Engineer: The target is the YcgL domain-containing protein KSP9073_02626 from Kushneria: MTPTPLLCQIYKSPRQEEMFLYVDRTRGLDVVPQALLEGFGPPQSIMMMIMTPERTLARVDTARVIEALKEKGYYLQMPPGGDARTRDQAFDVSGGADDQSA

The starting nanobody, numbered sequentially, is: QLQLVESGGGLVQAGGSLRLSCTASGSAYTMGWFRQGPGKEREFVAVILVSDGTAYYVDSVKGRFTISRDNAKNTLYLQMNSLKSEDTAVYYCAAERTPRGLFYDYWGKGTRVTVSS

The predicted pose of the binder on its target:
Amino acid sequence: MTPTPLLCQIYKSPRQEEMFLYVDRTRGLDVVPQALLEGFGPPQSIMMMIMTPERTLARVDTARVIEALKEKGYYLQMPPGGDARTRDQAFDVSGGADDQSA
Amino acid sequence: QLQLVESGGGLVQAGGSLRLSCTASGSAYTMGWFRQGPGKEREFVAVILVSDGTAYYVDSVKGRFTISRDNAKNTLYLQMNSLKSEDTAVYYCAAERTPRGLFYDYWGKGTRVTVSS
Repeated sequence: MTPTPLLCQIYKSPRQEEMFLYVDRTRGLDVVPQALLEGFGPPQSIMMMIMTPERTLARVDTARVIEALKEKGYYLQMPPGGDARTRDQAFDVSGGADDQSA
Repeated sequence: QLQLVESGGGLVQAGGSLRLSCTASGSAYTMGWFRQGPGKEREFVAVILVSDGTAYYVDSVKGRFTISRDNAKNTLYLQMNSLKSEDTAVYYCAAERTPRGLFYDYWGKGTRVTVSS
């Protein structure tokens, strides 16, 4: 079965510049952990797109975004220079972070 | 260099139906309909992935509106049924030519839909 494209809503953080939250629009913000939203601030909708593997996204690997959207329903893009290695520990720190990969 | 031309707008009674058309001058990656009601921000209505026809709708139009495409005519449609006064707006056709560009780079001039009570 071919993977179905995802309708993705992208939000920006009012608290932290260049921090973006990608959300599966059909599941909505309810899937996003409350602690993440508290650190992110009230999400500000900036754009919507159909997310497919062919997309070229700035500063983010499209395949990782799609995987996160399918698995968790969201993906947090940290500002440039942010440490992504502690994504699984986001509950103890403000904002979520990407998991580091080599 | 993608040109989009809408047609099919007009005045219709509440509960009625209307079909909007948008002819594109070339290929697109995604296409969609957006609308701007009086005194409101432009809002998403429906989008379609051209390659496989997968479509998404804003909740307020689900079950009433259907987005579709005729590949032979390179034309996007919006079938609007059970129209309500809150559907009154200028409807815009929009397109994204490639998955690498700016989202919705190309816009039509809009077609006006007025739903009378």

Analyst: All structures and outcomes here are computed predictions, with no binding measurements behind them.

Engineer: The binder's Tyr29 hydrogen-bonds to target Thr52. What does Tyr29 to Asp do?

Analyst: It is predicted to be very harmful, so the starting design remains the reference. The variant cannot be placed reliably on the target. Aspartate is probably too short to stand in for the ring and its hydroxyl.

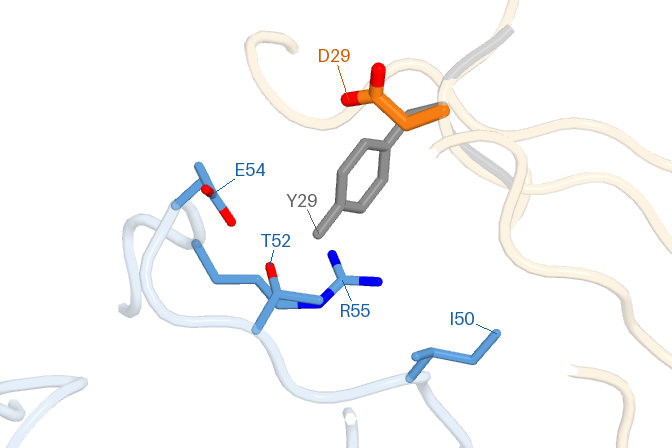
Tyr29 to Asp, overlaid on the earlier pose, with the old side chain gray, the new one orange, and target Ile50, Thr52, Glu54 and Arg55 blue. These views use one predicted model apiece and draw its polar contacts as dashes; the text follows the consensus of the predictions, so the two can differ.

Engineer: What about Thr30 to Ala? The threonine only grazes target Ile50 and Arg55.

Analyst: That is predicted to be harmful, and the binder's position becomes uncertain. Such light contacts hardly explain it, though threonine may help shape its loop.

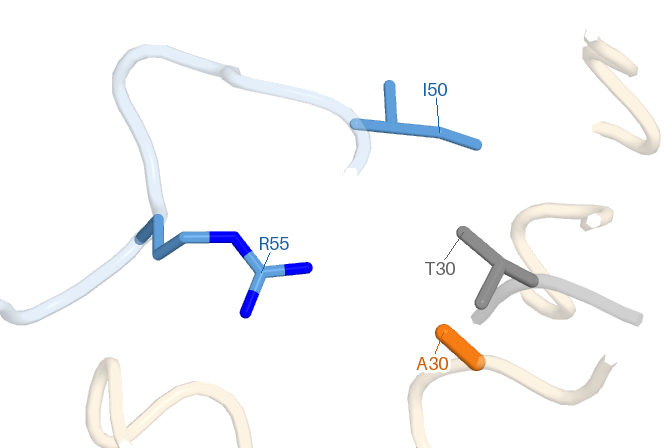
Thr30 to Ala, beside target Ile50 and Arg55.

Engineer: Binder Phe103 rests against target Met48 and Met49. How does Phe103 to Pro fare?

Analyst: The substitution is predicted to be very helpful, and this variant becomes the reference. Proline keeps the contact with target Met49 and meets Met47 in place of Met48. Its compact ring may fit this strand better while restraining the binder's loop.

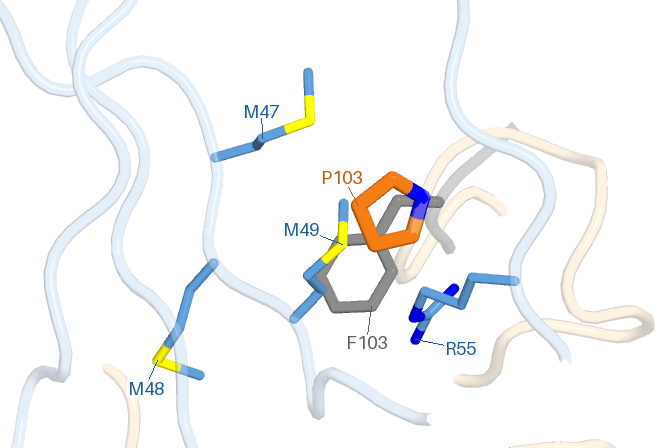
Phe103 to Pro, with target Met47, Met48, Met49 and Arg55.

Engineer: Binder Tyr29 now lies against target Thr52 and Arg55, still hydrogen-bonding to Thr52. What happens with Tyr29 to Thr?

Analyst: A very harmful effect is predicted, and no dependable pose emerges. Threonine offers a hydroxyl but, like aspartate, is short, which suggests that tyrosine's reach or aromatic surface matters.

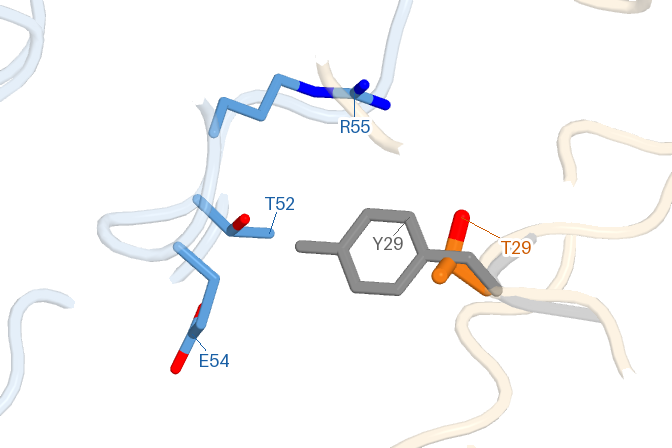
Tyr29 to Thr, overlaid on the earlier pose, with target Thr52, Glu54 and Arg55.

Engineer: And Thr54 to Phe, where the threonine just brushes target Pro5?

Analyst: It is predicted to be harmful. Phenylalanine makes fuller contact with that proline, so the contacts leave the loss unexplained. The binder's loop may accommodate a bulky ring poorly.

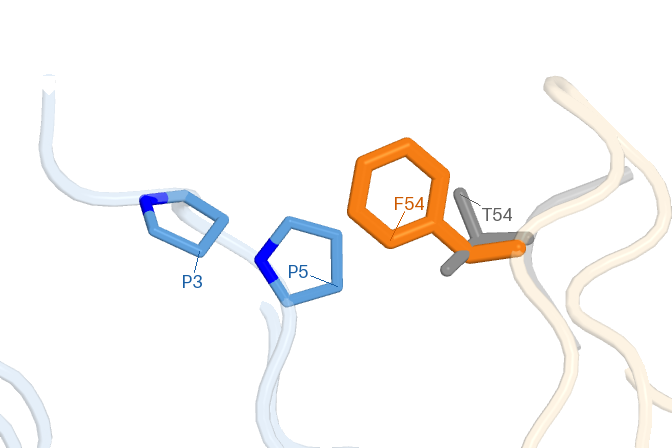
Thr54 to Phe, near target Pro3 and Pro5.

Engineer: Binder Leu102 has only marginal contact with target Met47. Does Leu102 to Thr matter?

Analyst: It is predicted to be harmless but brings no gain, so the reference keeps leucine. Threonine has no lasting contact with the target, and there was probably little to lose.

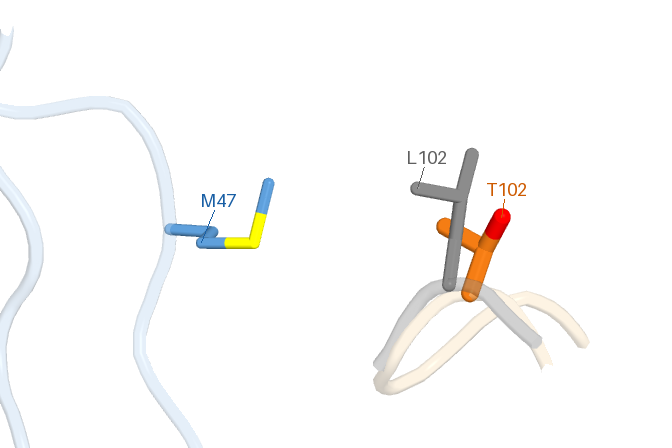
Leu102 to Thr, near target Met47.

Engineer: Binder Tyr56 hydrogen-bonds to the backbone of target Pro5 and Leu6, and sits against Leu6, Leu7 and Ile50. What comes of Tyr56 to Phe?

Analyst: This is predicted to be helpful, and Phe56 joins Pro103 in the reference. The hydrogen bonds disappear with the hydroxyl, while the ring contacts target Pro5, Leu6, Leu7 and Ile50. On such a nonpolar patch, those bonds may not have repaid the cost of stripping water from the hydroxyl.

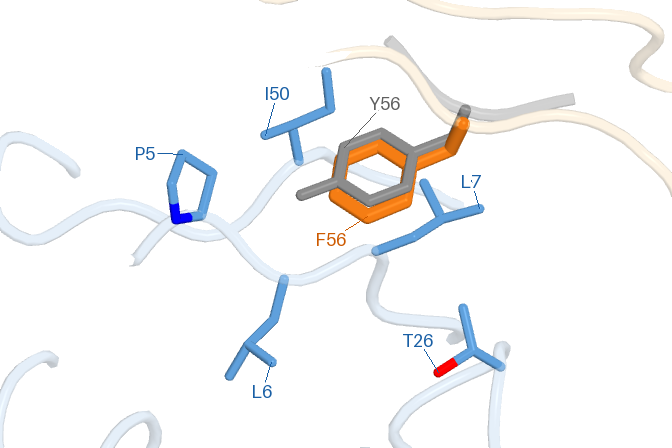
Tyr56 to Phe, with target Pro5, Leu6, Leu7, Thr26 and Ile50.

Engineer: Binder Pro103 touches target Met47 and Met49. What about Pro103 to Tyr?

Analyst: That variant is predicted to be very harmful. Tyrosine retains target Met49 but loses Met47, and replacing proline probably also loosens the loop.

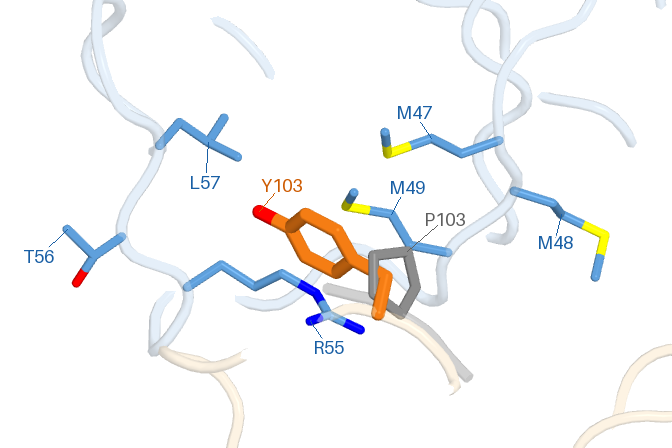
Pro103 to Tyr, with target Met47, Met48, Met49, Arg55, Thr56 and Leu57.

Engineer: How does Val47 to Phe turn out? The binder's valine sits against target Met48 and Ile50.

Analyst: It is predicted to be very harmful. The ring keeps both contacts and adds target Leu7, so lost contacts are not the explanation. Its bulk may crowd neighboring side chains.

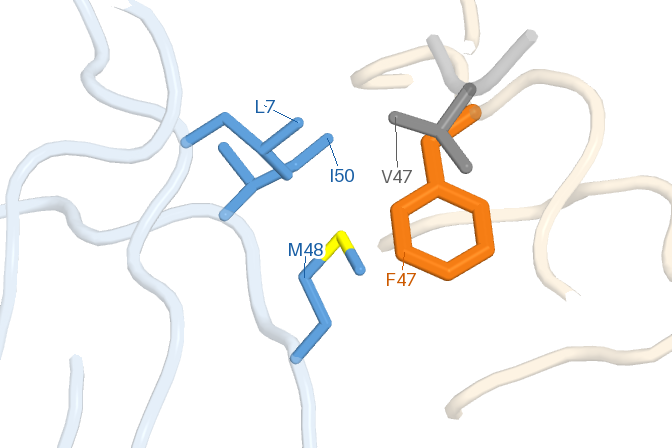
Val47 to Phe, with target Leu7, Met48 and Ile50.

Engineer: Binder Pro99 leans on target Glu54 and Arg55. What does Pro99 to Trp do?

Analyst: The prediction is that it is harmful. Tryptophan touches the same residues, so the cause is unclear, but proline's small size or constrained backbone may suit this spot.

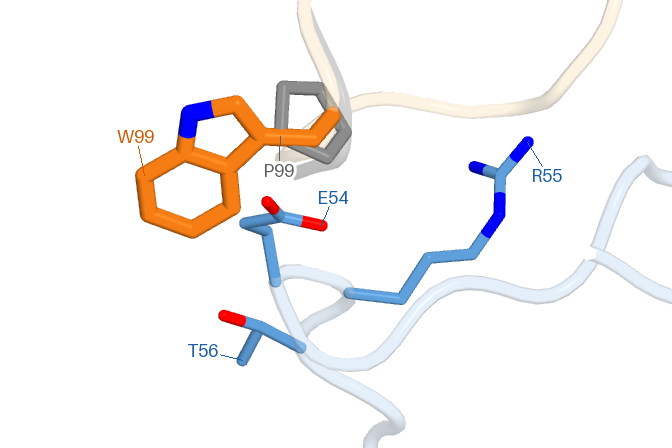
Pro99 to Trp, with target Glu54, Arg55 and Thr56.

Engineer: With Phe56 in place, what about Pro103 to Phe, restoring the original residue where proline meets target Met47 and Met49?

Analyst: Going back is predicted to be harmful. Phenylalanine touches both methionines and target Arg55 too, which hints that proline's advantage lies in shape or rigidity more than in how much it touches.

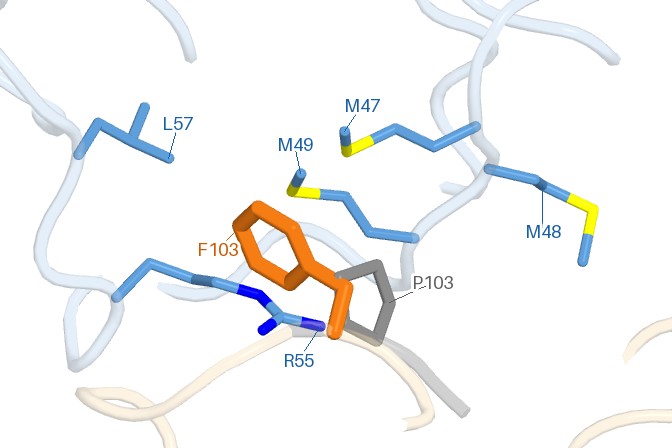
Pro103 to Phe, with target Met47, Met48, Met49, Arg55 and Leu57.

Engineer: Binder Leu49 nestles against target Pro5, Ile50 and Thr52. What follows from Leu49 to Phe?

Analyst: It is predicted to be harmless, about level with the reference, which stays unchanged. The ring keeps the same partners, and binder Tyr29 gains a hydrogen bond to target Glu54. Either hydrophobic side chain seems to fit.

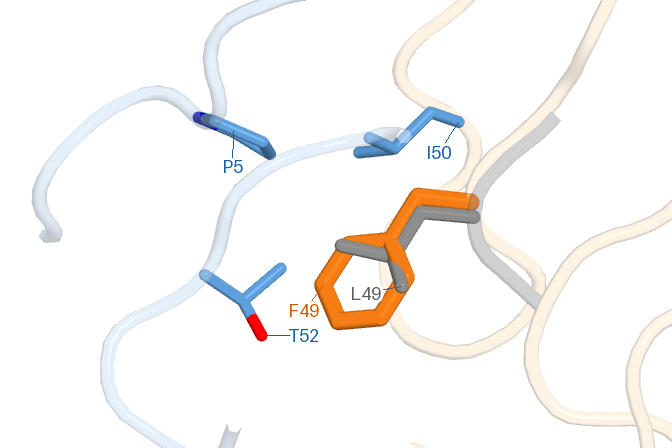
Leu49 to Phe, with target Pro5, Ile50 and Thr52.

Engineer: And Pro103 to Leu, at the contact with target Met47 and Met49?

Analyst: Leucine is predicted to be harmful. Both methionine contacts survive, and binder Tyr29 gains contact with target Arg55. A nonpolar side chain alone apparently cannot replace proline's ring.

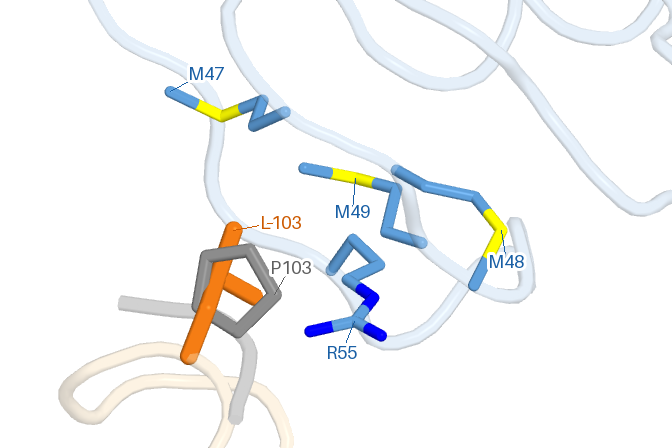
Pro103 to Leu, with target Met47, Met48, Met49 and Arg55.

Engineer: What does Pro103 to Trp do against those same target methionines?

Analyst: It too is predicted to be harmful. Tryptophan holds target Met47 but loses Met49, while binder Tyr29 again picks up target Arg55. Tryptophan is larger than tyrosine yet costs less, so size alone cannot explain the series. Losing proline's backbone constraint is a plausible shared cause.

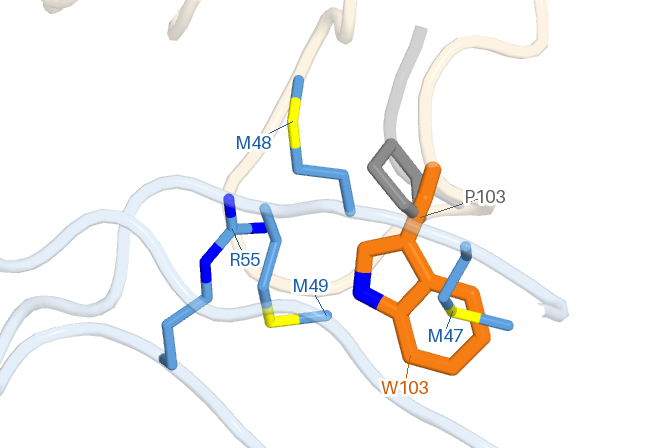
Pro103 to Trp, with target Met47, Met48, Met49 and Arg55.

Engineer: Binder Tyr104 only skims target Met48 and Ile50. How does Tyr104 to Arg fare?

Analyst: The substitution is predicted to be harmful. Arginine finds no stable partner on the target, although binder Gly101 gains a backbone hydrogen bond to target Thr56. Tyrosine may serve mainly to support the binder's own loop.

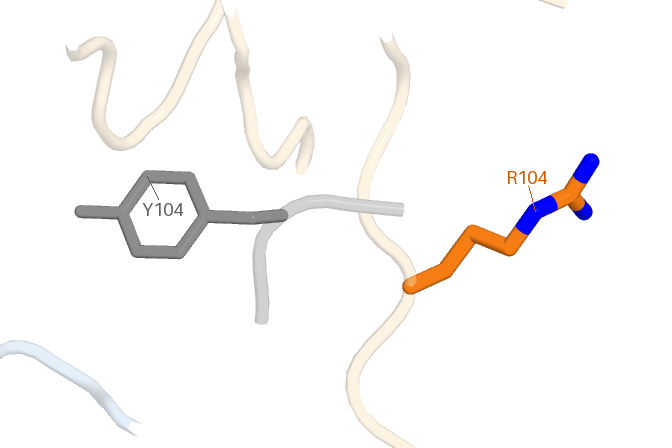
Tyr104 to Arg, with the earlier binder overlaid on the new pose and no target residue near enough to draw.

Engineer: And Tyr104 to Val, at that same light contact with target Met48 and Ile50?

Analyst: Valine is predicted to be very harmful. It also makes no persistent target contact. Losing so faint a touch hardly explains the drop, so both replacements suggest a structural role for the tyrosine.

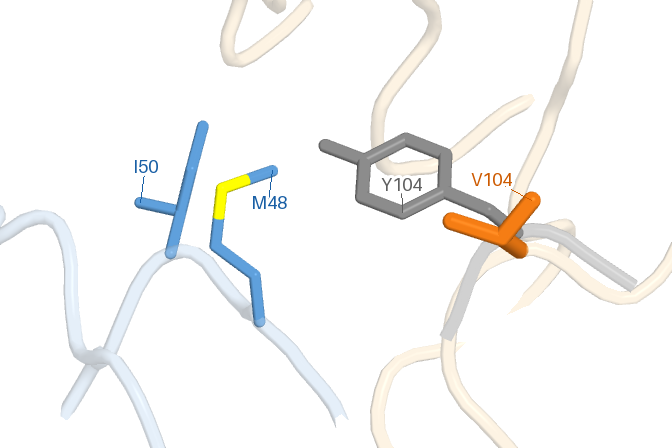
Tyr104 to Val, with target Met48 and Ile50.

Engineer: Which design comes out best overall?

Analyst: The one carrying Phe103 to Pro and Tyr56 to Phe. It is predicted to be far better than the start, with moderate confidence in its modelled interface: QLQLVESGGGLVQAGGSLRLSCTASGSAYTMGWFRQGPGKEREFVAVILVSDGTAFYVDSVKGRFTISRDNAKNTLYLQMNSLKSEDTAVYYCAAERTPRGLPYDYWGKGTRVTVSS

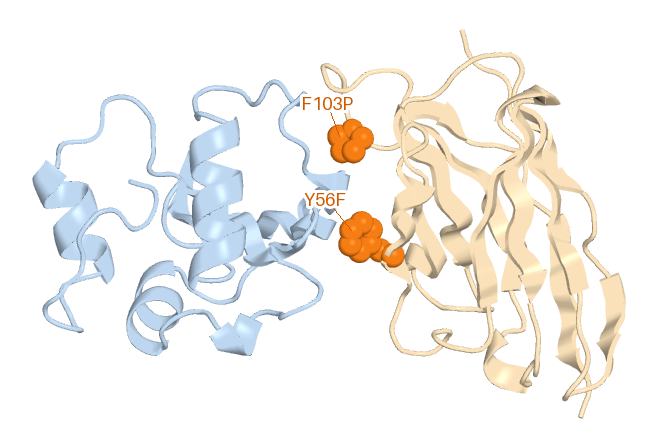
The whole final complex, with the target pale blue, the binder pale orange, and the substituted Phe56 and Pro103 side chains as orange spheres.

Engineer: What does this target want from a binder?

Analyst: The predictions favor well-fitted nonpolar side chains over its hydrophobic strands. Binder Phe56 covers target Pro5, Leu6, Leu7 and Ile50, and does better without a hydroxyl. Binder Pro103 meets target Met47 and Met49 and outperforms every alternative tried. Binder Val47 is preferred to phenylalanine against target Met48 and Ile50, whereas binder position 49 accepts leucine or phenylalanine. Binder Phe34 and Phe44 also touch target Met48, though neither is varied.

Along the target's polar loop, the predictions favor binder Tyr29 reaching target Thr52, and binder Pro99 against target Glu54 and Arg55. Binder Glu96 forms a salt bridge with that arginine, but its importance is untested.

In the binder, they argue against short replacements for Tyr29, large aromatics at positions 47, 54, 99 and 103, and treating Thr30 or Tyr104 as expendable because their contacts look light. Added contacts alone do not make a better predicted design.